Client: The target is a bacterial transcriptional activator domain-containing protein from Myxococcia.

Target sequence: MRTERVFDMWRRGEVTLAELRGITPAEMEAARAAAGKLMQAGALREAEEILAGLALYDPFQSATWRLLEDLYRRRGNLESARLFCDIGRAVA

Starting binder: DREEILDKMFKALFKGSFEDYKKDIKNYFKAYLDFLEEKGVEDIDDEEEKEFYKELVKEYKDNPEFIKILRAYFKFPKALRKINKD

Predicted complex (target, then binder):
Amino acid sequence: MRTERVFDMWRRGEVTLAELRGITPAEMEAARAAAGKLMQAGALREAEEILAGLALYDPFQSATWRLLEDLYRRRGNLESARLFCDIGRAVA
Amino acid sequence: DREEILDKMFKALFKGSFEDYKKDIKNYFKAYLDFLEEKGVEDIDDEEEKEFYKELVKEYKDNPEFIKILRAYFKFPKALRKINKD
């Protein structure tokens, strides 16, 4: 019963995993900034791990998807970059 | 539509639709919430979470894409603590 309610709220986008785990918007923003710095330093794998977590925990922030788009363009994976671009537009 | 965003996320990041992972995610929510209730805590420490993750990986060993989701889920709070200490 409790599990079904939480799952349904998350599925409908009424709550994010960040909210369920008590992670603040400021903490999420710090993580996005850290991922950006890692990308500038060329540490794309580390950046991707943070960005994947950001997207999973709050998929409704277009800035996350713009960084993922940029990361995948730099790897030459234009198909994935296009998908991330589309998501970023959908949440903006 | 936020439901559509979740589906796009799973397709783009985890190479499967939301429907492909729906049951496994729901089972995870149940298992995690049951584990917290059994321990009598609102959250678990890093060692308890590590052991919980090891058991999930064993259960889902034949679903490597879902393991990627679990890995992202469990690693992100640890990365946050490291980031926010600086």
């Amino acid at each position: 019963m409790r599990t079904e309610r939480v799952f349904d709220m998350w599925r409908r986008g009424e709550v994010t995993l960040a909210e369920l785990r008590g992670i603040t918007p400021a903490e999420m923003e710090a993580a996005r900034a850290a991922a950006g710095k890692l990308m500038q330093a060329g540490a794309l794998r580390e950046a991707e791990e943070i960005l994947a977590g950001l997207a999973l925990y709050d998929p409704f922030q277009s800035a996350t998807w713009r960084l993922l788009e940029d990361l995948y363009r730099r790897r030459g994976n234009l198909e994935s970059a296009r998908l991330f671009c589309d998501i970023g537009r959908a949440v903006a | 539509d936020r439901e559509e965003i979740l589906d796009k996320m799973f397709k783009a990041l985890f190479k499967g639709s939301f429907e492909d992972y729906k049951k496994d995610i729901k089972n995870y929510f149940k298992a995690y919430l049951d584990f917290l209730e059994e321990k009598g805590v609102e959250d678990i420490d890093d060692e308890e979470e590590k052991e919980f993750y090891k058991e999930l990986v064993k259960e889902y060993k034949d679903n490597p894409e879902f393991i990627k989701i679990l890995r992202a889920y469990f690693k992100f709070p640890k990365a946050l603590r490291k980031i926010n200490k600086d």

Consultant: All structures and effects here come from computed predictions, not from measurements.

Client: The first step is L33->F + F76->L. Binder L33, in helix 2, touches target T3; F76, in helix 4, touches target I23, M28, A31, G53, L54 and Y57. Is the pair predicted to make the binder less effective?

Consultant: No, more effective, so this becomes the template for further substitutions. F33 reaches target R2 and V6 as well as T3, while L76 keeps target G53, L54 and Y57. The ring at 33 may cover more surface, but either substitution could be responsible.

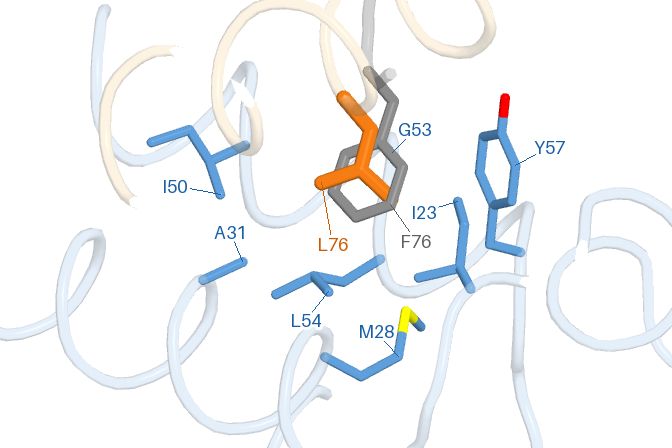
F76->L near target G53, L54 and Y57, with the old side chain gray, the new one orange and target residues blue. In every panel, a dashed line is a polar contact in that particular model; the description keeps to bonds found in a majority of the models.

Client: Binder K26, in helix 2, touches target F7 and forms a salt bridge with E4; A79, in helix 4, grazes target I50. What's K26->E + A79->E expected to do to binding?

Consultant: Likely nothing, so the template stays. E26 loses the bridge, and E79 meets target I50 near the target's like-charged E46. A new bridge from binder K75 to that glutamate may compensate.

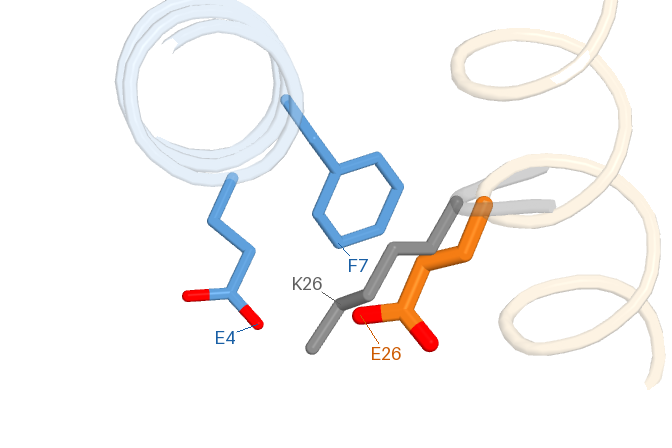
K26->E beside target E4 and F7.

Client: Binder F18, in helix 2, lies against target F7, W10 and R11; Y53, in helix 3, has no steady contact. Describe the predicted binding consequence of F18->A + Y53->F.

Consultant: Decline, a large one. A18 retains only target R11, and F53 stays uninvolved. Losing the ring against two target aromatics is the likelier cause.

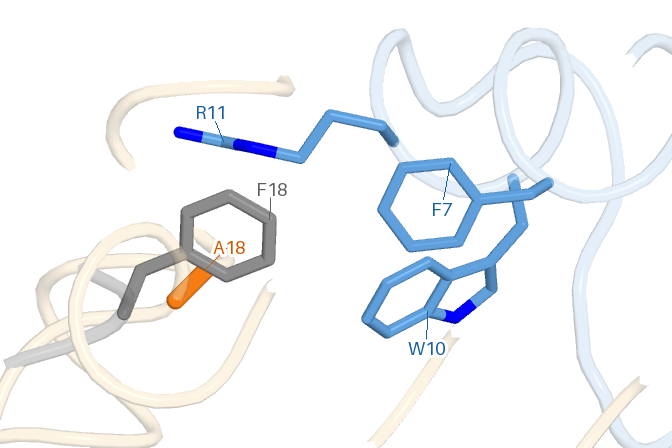
F18->A beside target F7, W10 and R11.

Client: In binder helix 1, I5 touches target P59, F60, A90 and V91, and K8 touches target I87. Does I5->M + K8->V weaken predicted binding?

Consultant: Yes, greatly. M5 no longer reaches target A90, while V8 keeps target I87. Flexible methionine may fit this nonpolar patch less snugly, and valine is a poor helix former, but their effects can't be separated.

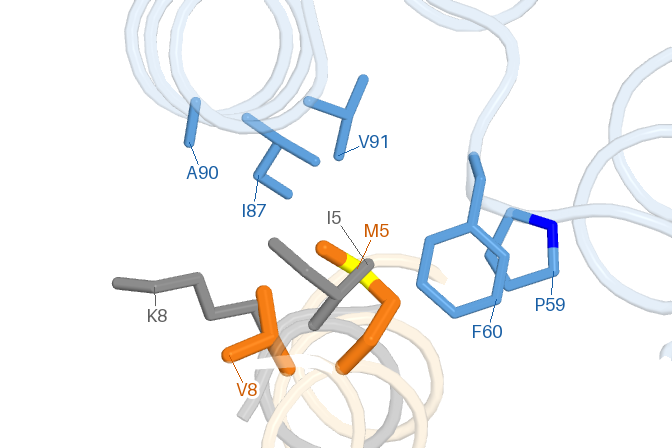
I5->M + K8->V among target P59, F60, I87, A90 and V91.

Client: In binder helix 4, P77 rests on target Y57, and N84 brushes target E27. What's P77->E + N84->K likely to do to modelled binding?

Consultant: Likely diminish it sharply. E77 gains a salt bridge to target R21 and a hydrogen bond to Y57, but binder Y73 loses its hydrogen bonds to both. The glutamate may be displacing a better partner, though K84, now against target E27, could contribute.

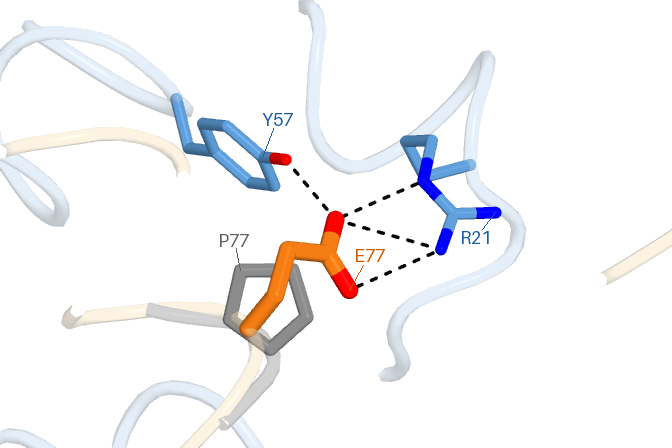
P77->E beside target R21 and Y57.

Client: Binder E3, in helix 1, forms a salt bridge with target R11. What's the predicted consequence of E3->Q?

Consultant: Decline. Q3 still touches that arginine and gains a backbone hydrogen bond to it, but the bridge is gone. Glutamate and glutamine are similar in size, which suggests the charge matters.

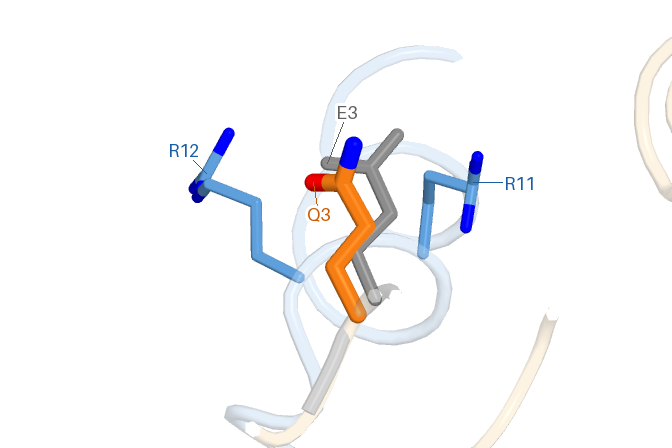
E3->Q beside target R11 and R12.

Client: Binder L13, in helix 1, touches target A52, W65, L68 and F84; F29, in helix 2, touches target V6, F7, W10, L17 and L20. Is L13->E + F29->H expected to make binding less effective?

Consultant: Yes, far less. The binder can't be placed reliably, so there are no new contacts to interpret. Putting charged or polar groups into two hydrophobic patches probably disrupts the interface.

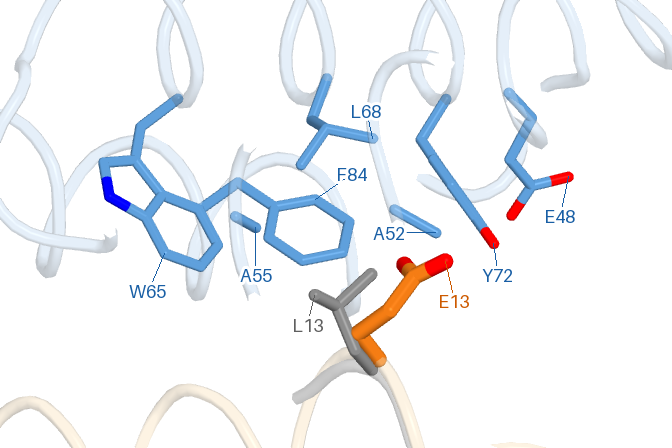
L13->E with target A52, W65, L68 and F84.

Client: Binder L6, in helix 1, meets target W10 and R11; I25, in helix 2, meets target F7 and W10. What's L6->T + I25->F predicted to do?

Consultant: Weaken binding considerably. T6 loses target R11, and F25 keeps both neighbours. A smaller, polar residue and a bulkier one may each upset the fit around target W10.

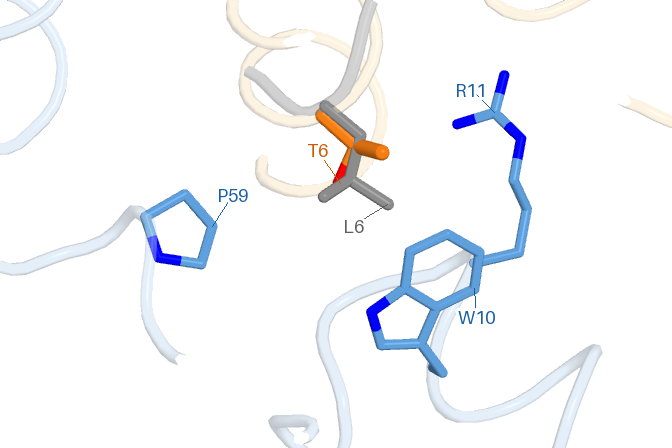
L6->T near target W10, R11 and P59.

Client: In binder helix 1, R2 touches target F60 and hydrogen-bonds to the backbone of G13, while F10 touches target W10 and L56. A verdict on the computed effect of R2->E + F10->Y?

Consultant: Decline. E2 stays in contact but lacks the hydrogen bond, Y10 has no lasting contact, and binder F18 loses target W10 and R11. The added hydroxyl may suit that nonpolar site poorly, though the charge reversal could matter too.

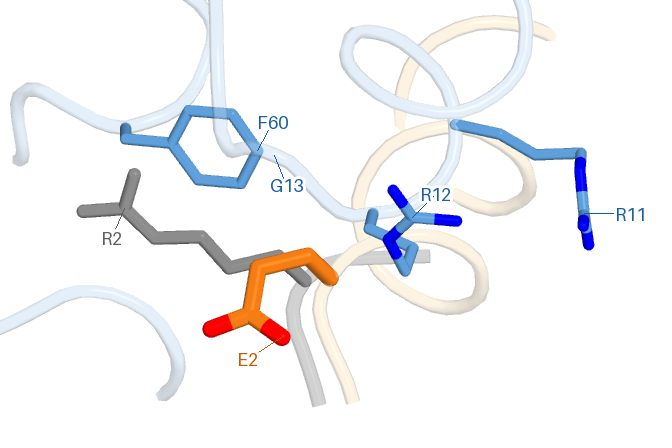
R2->E near target R12, G13 and F60.

Client: Back to binder K26, which touches target F7 and pairs with E4. Does K26->L reduce predicted binding?

Consultant: Yes. L26 keeps target F7 but cannot form the salt bridge. That loss plausibly explains it, provided the earlier glutamate variant was indeed compensated elsewhere.

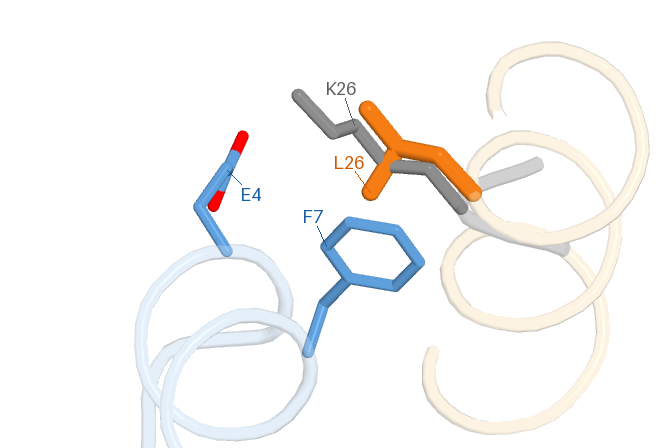
K26->L beside target E4 and F7.

Client: What's F18->Y expected to do to binding, given that this binder ring sits against target F7, W10 and R11?

Consultant: Likely diminish it greatly. Y18 keeps target F7 and R11 but loses W10. Only a hydroxyl is added, so the site seems to lack either room or a polar partner for it.

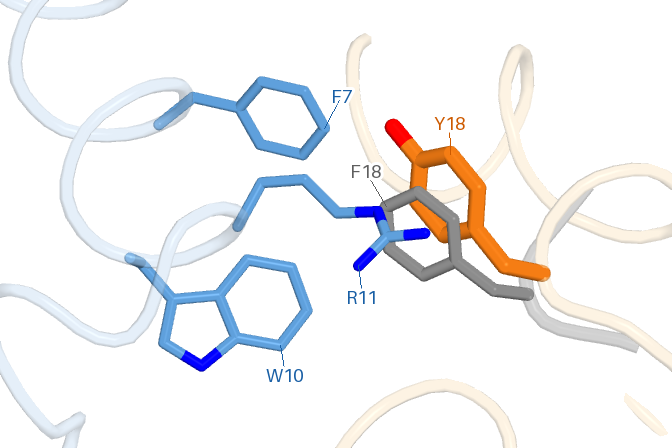
F18->Y beside target F7, W10 and R11.

Client: In binder helix 1, K8 touches target I87, and A12 touches target L83 and F84. Sum up the predicted effect of K8->L + A12->H.

Consultant: None to speak of, so the template stays. L8 keeps target I87, and H12 keeps only target L83. These positions may be tolerant, or the effects may cancel.

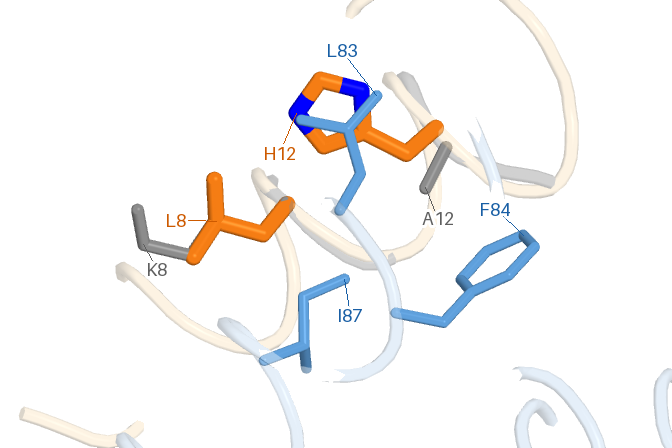
K8->L + A12->H near target L83, F84 and I87.

Client: Binder A72, in helix 4, touches target A52. Does A72->V make modelled binding less effective?

Consultant: No, more effective, and V72 joins F33 and L76 in the template. It still touches only target A52, and some contacts disappear elsewhere, so the contacts don't explain the gain. Valine may simply fill the space better.

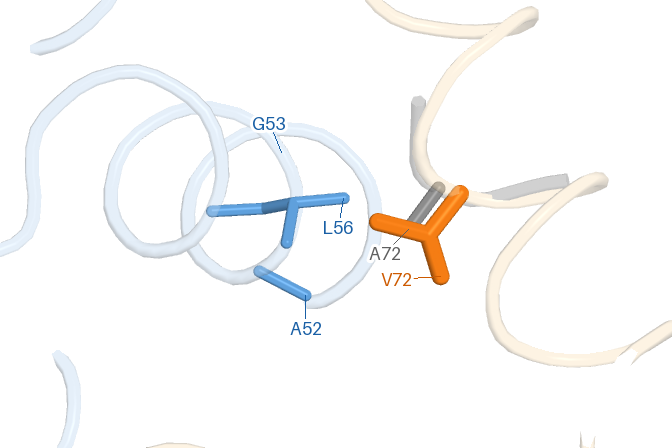
A72->V near target A52, G53 and L56.

Client: On that template, binder K8 touches target I87, and P77 touches target Y57. What's K8->L + P77->Q likely to do to predicted binding?

Consultant: Likely diminish it. L8 keeps its neighbour, while Q77 trades packing against target Y57 for a hydrogen bond. Since L8 appeared in a neutral step, losing proline is the stronger suspect.

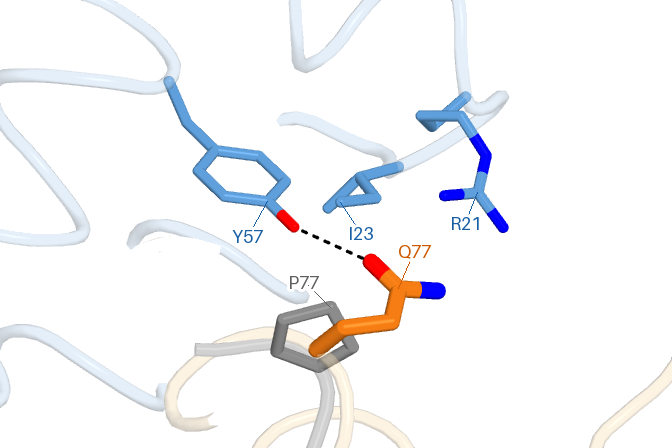
P77->Q near target R21, I23 and Y57.

Client: Binder K30, in helix 2, meets target T3; I83, in helix 4, meets target A30, A31 and A34. The computed consequence of K30->Q + I83->L?

Consultant: None, roughly, and neither is kept. Q30 adds a hydrogen bond to target T3, and L83 loses target A30. Both sites may accept modest changes.

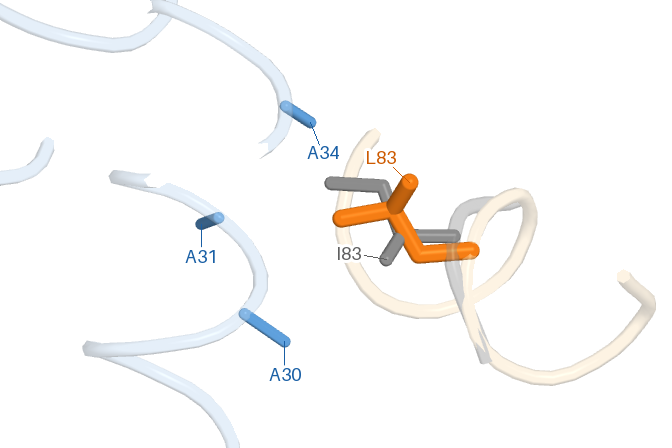
I83->L beside target A30, A31 and A34.

Client: Binder D46, in helix 3, has no stable contact. Y73, in helix 4, touches target L17, L56 and Y57, with a hydrogen bond to R21 and a backbone one to Y57. Does D46->E + Y73->D weaken predicted binding?

Consultant: Yes, severely. Neither new residue holds a target contact. Short, charged aspartate probably cannot replace a ring spanning that largely nonpolar surface.

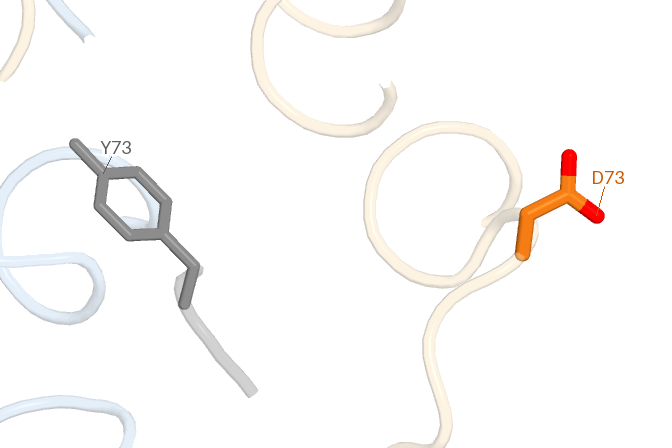
Y73->D, with the old binder laid onto the new pose and no target residue near enough to draw.

Client: Binder F29 nestles among target V6, F7, W10, L17 and L20, and P77 rests on target Y57. What's F29->L + P77->Q expected to do?

Consultant: Likely reduce binding. L29 reaches only target F7, and Q77 again hydrogen-bonds to target Y57. Leucine seems too small for the pocket, though glutamine may share the blame.

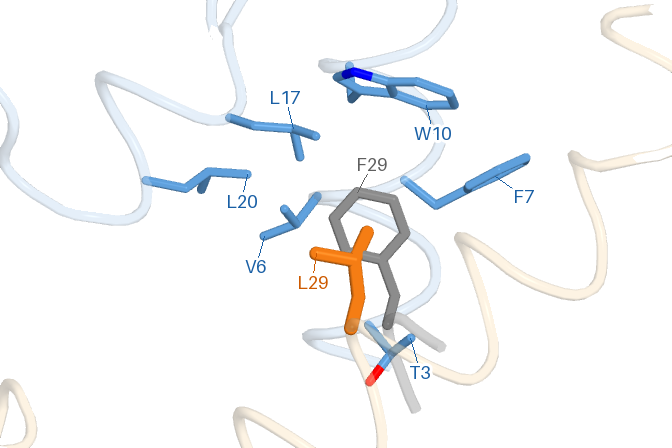
F29->L among target V6, F7, W10, L17 and L20.

Client: In this template, binder F18 touches target W10 and R11, and Y73 engages target L17, R21, L56 and Y57. A verdict on the predicted effect of F18->A + Y73->D?

Consultant: Decline, a steep one. A18 keeps only target R11. D73 now forms a salt bridge with target R21 and a hydrogen bond to Y57, but these apparently cannot make up for two lost rings.

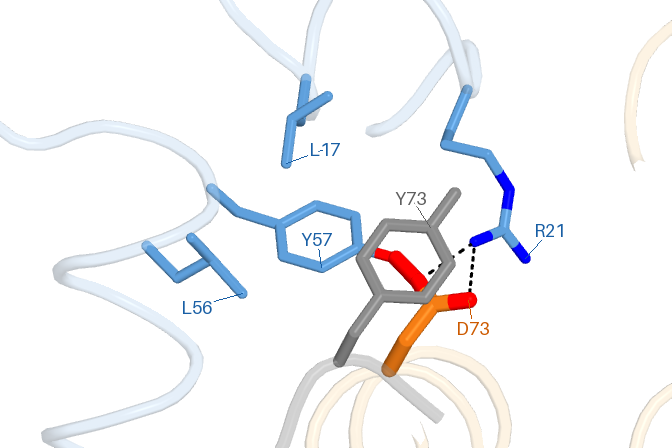
Y73->D near target L17, R21, L56 and Y57.

Client: Binder M9, in helix 1, touches target L56, P59 and W65; L76 touches target G53, L54 and Y57. Is M9->T + L76->M predicted to make the binder less effective?

Consultant: Yes, less effective. T9 loses target L56, while M76 keeps the same neighbours. The shorter, more polar threonine is the likelier cause, though it isn't isolated.

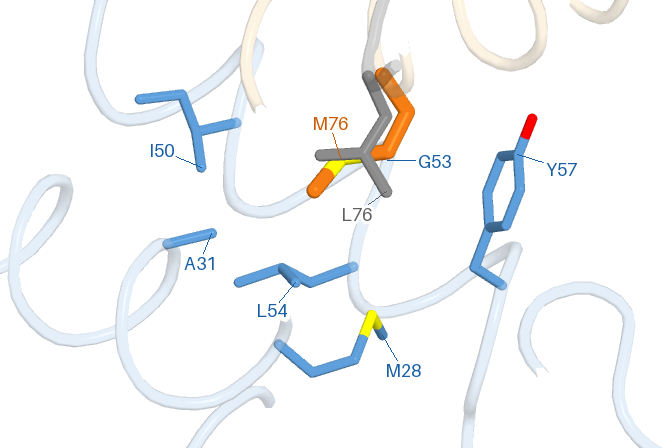
L76->M near target G53, L54 and Y57.

Client: Which design comes out best overall?

Consultant: The template carrying L33->F + A72->V + F76->L. It is predicted to bind far better than the start, with a confidently modelled interface.

Final binder: DREEILDKMFKALFKGSFEDYKKDIKNYFKAYFDFLEEKGVEDIDDEEEKEFYKELVKEYKDNPEFIKILRVYFKLPKALRKINKD

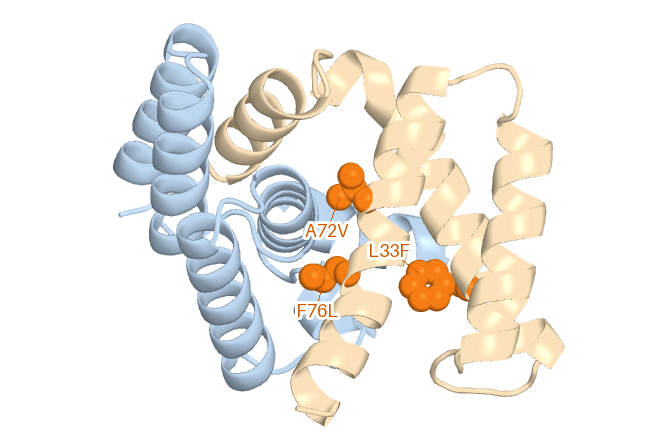
The final complex, with the target pale blue, the binder pale orange and the substituted side chains as orange spheres.

Client: So what does this target want from a binder?

Consultant: The predictions favor closely fitted hydrophobic side chains. Around target F7 and W10, that means phenylalanine at binder 18 and probably at 10 and 29, supported by L6 and I25. Binder I5, M9 and L13 cover the nonpolar surface around target F60, W65 and F84. Along target A52 to Y57, they favor binder V72, Y73 and P77. Binder F33 and L76 are supported only as a pair.

They also favor a negative charge at binder 3, facing target R11, and probably a positive one at 26, facing target E4. Binder positions 12, 30 and 83 look more forgiving. The predictions argue against adding a hydroxyl at 18, shrinking the rings at 18, 29 or 73, and putting polar groups into the hydrophobic patches, even in exchange for a new hydrogen bond or salt bridge.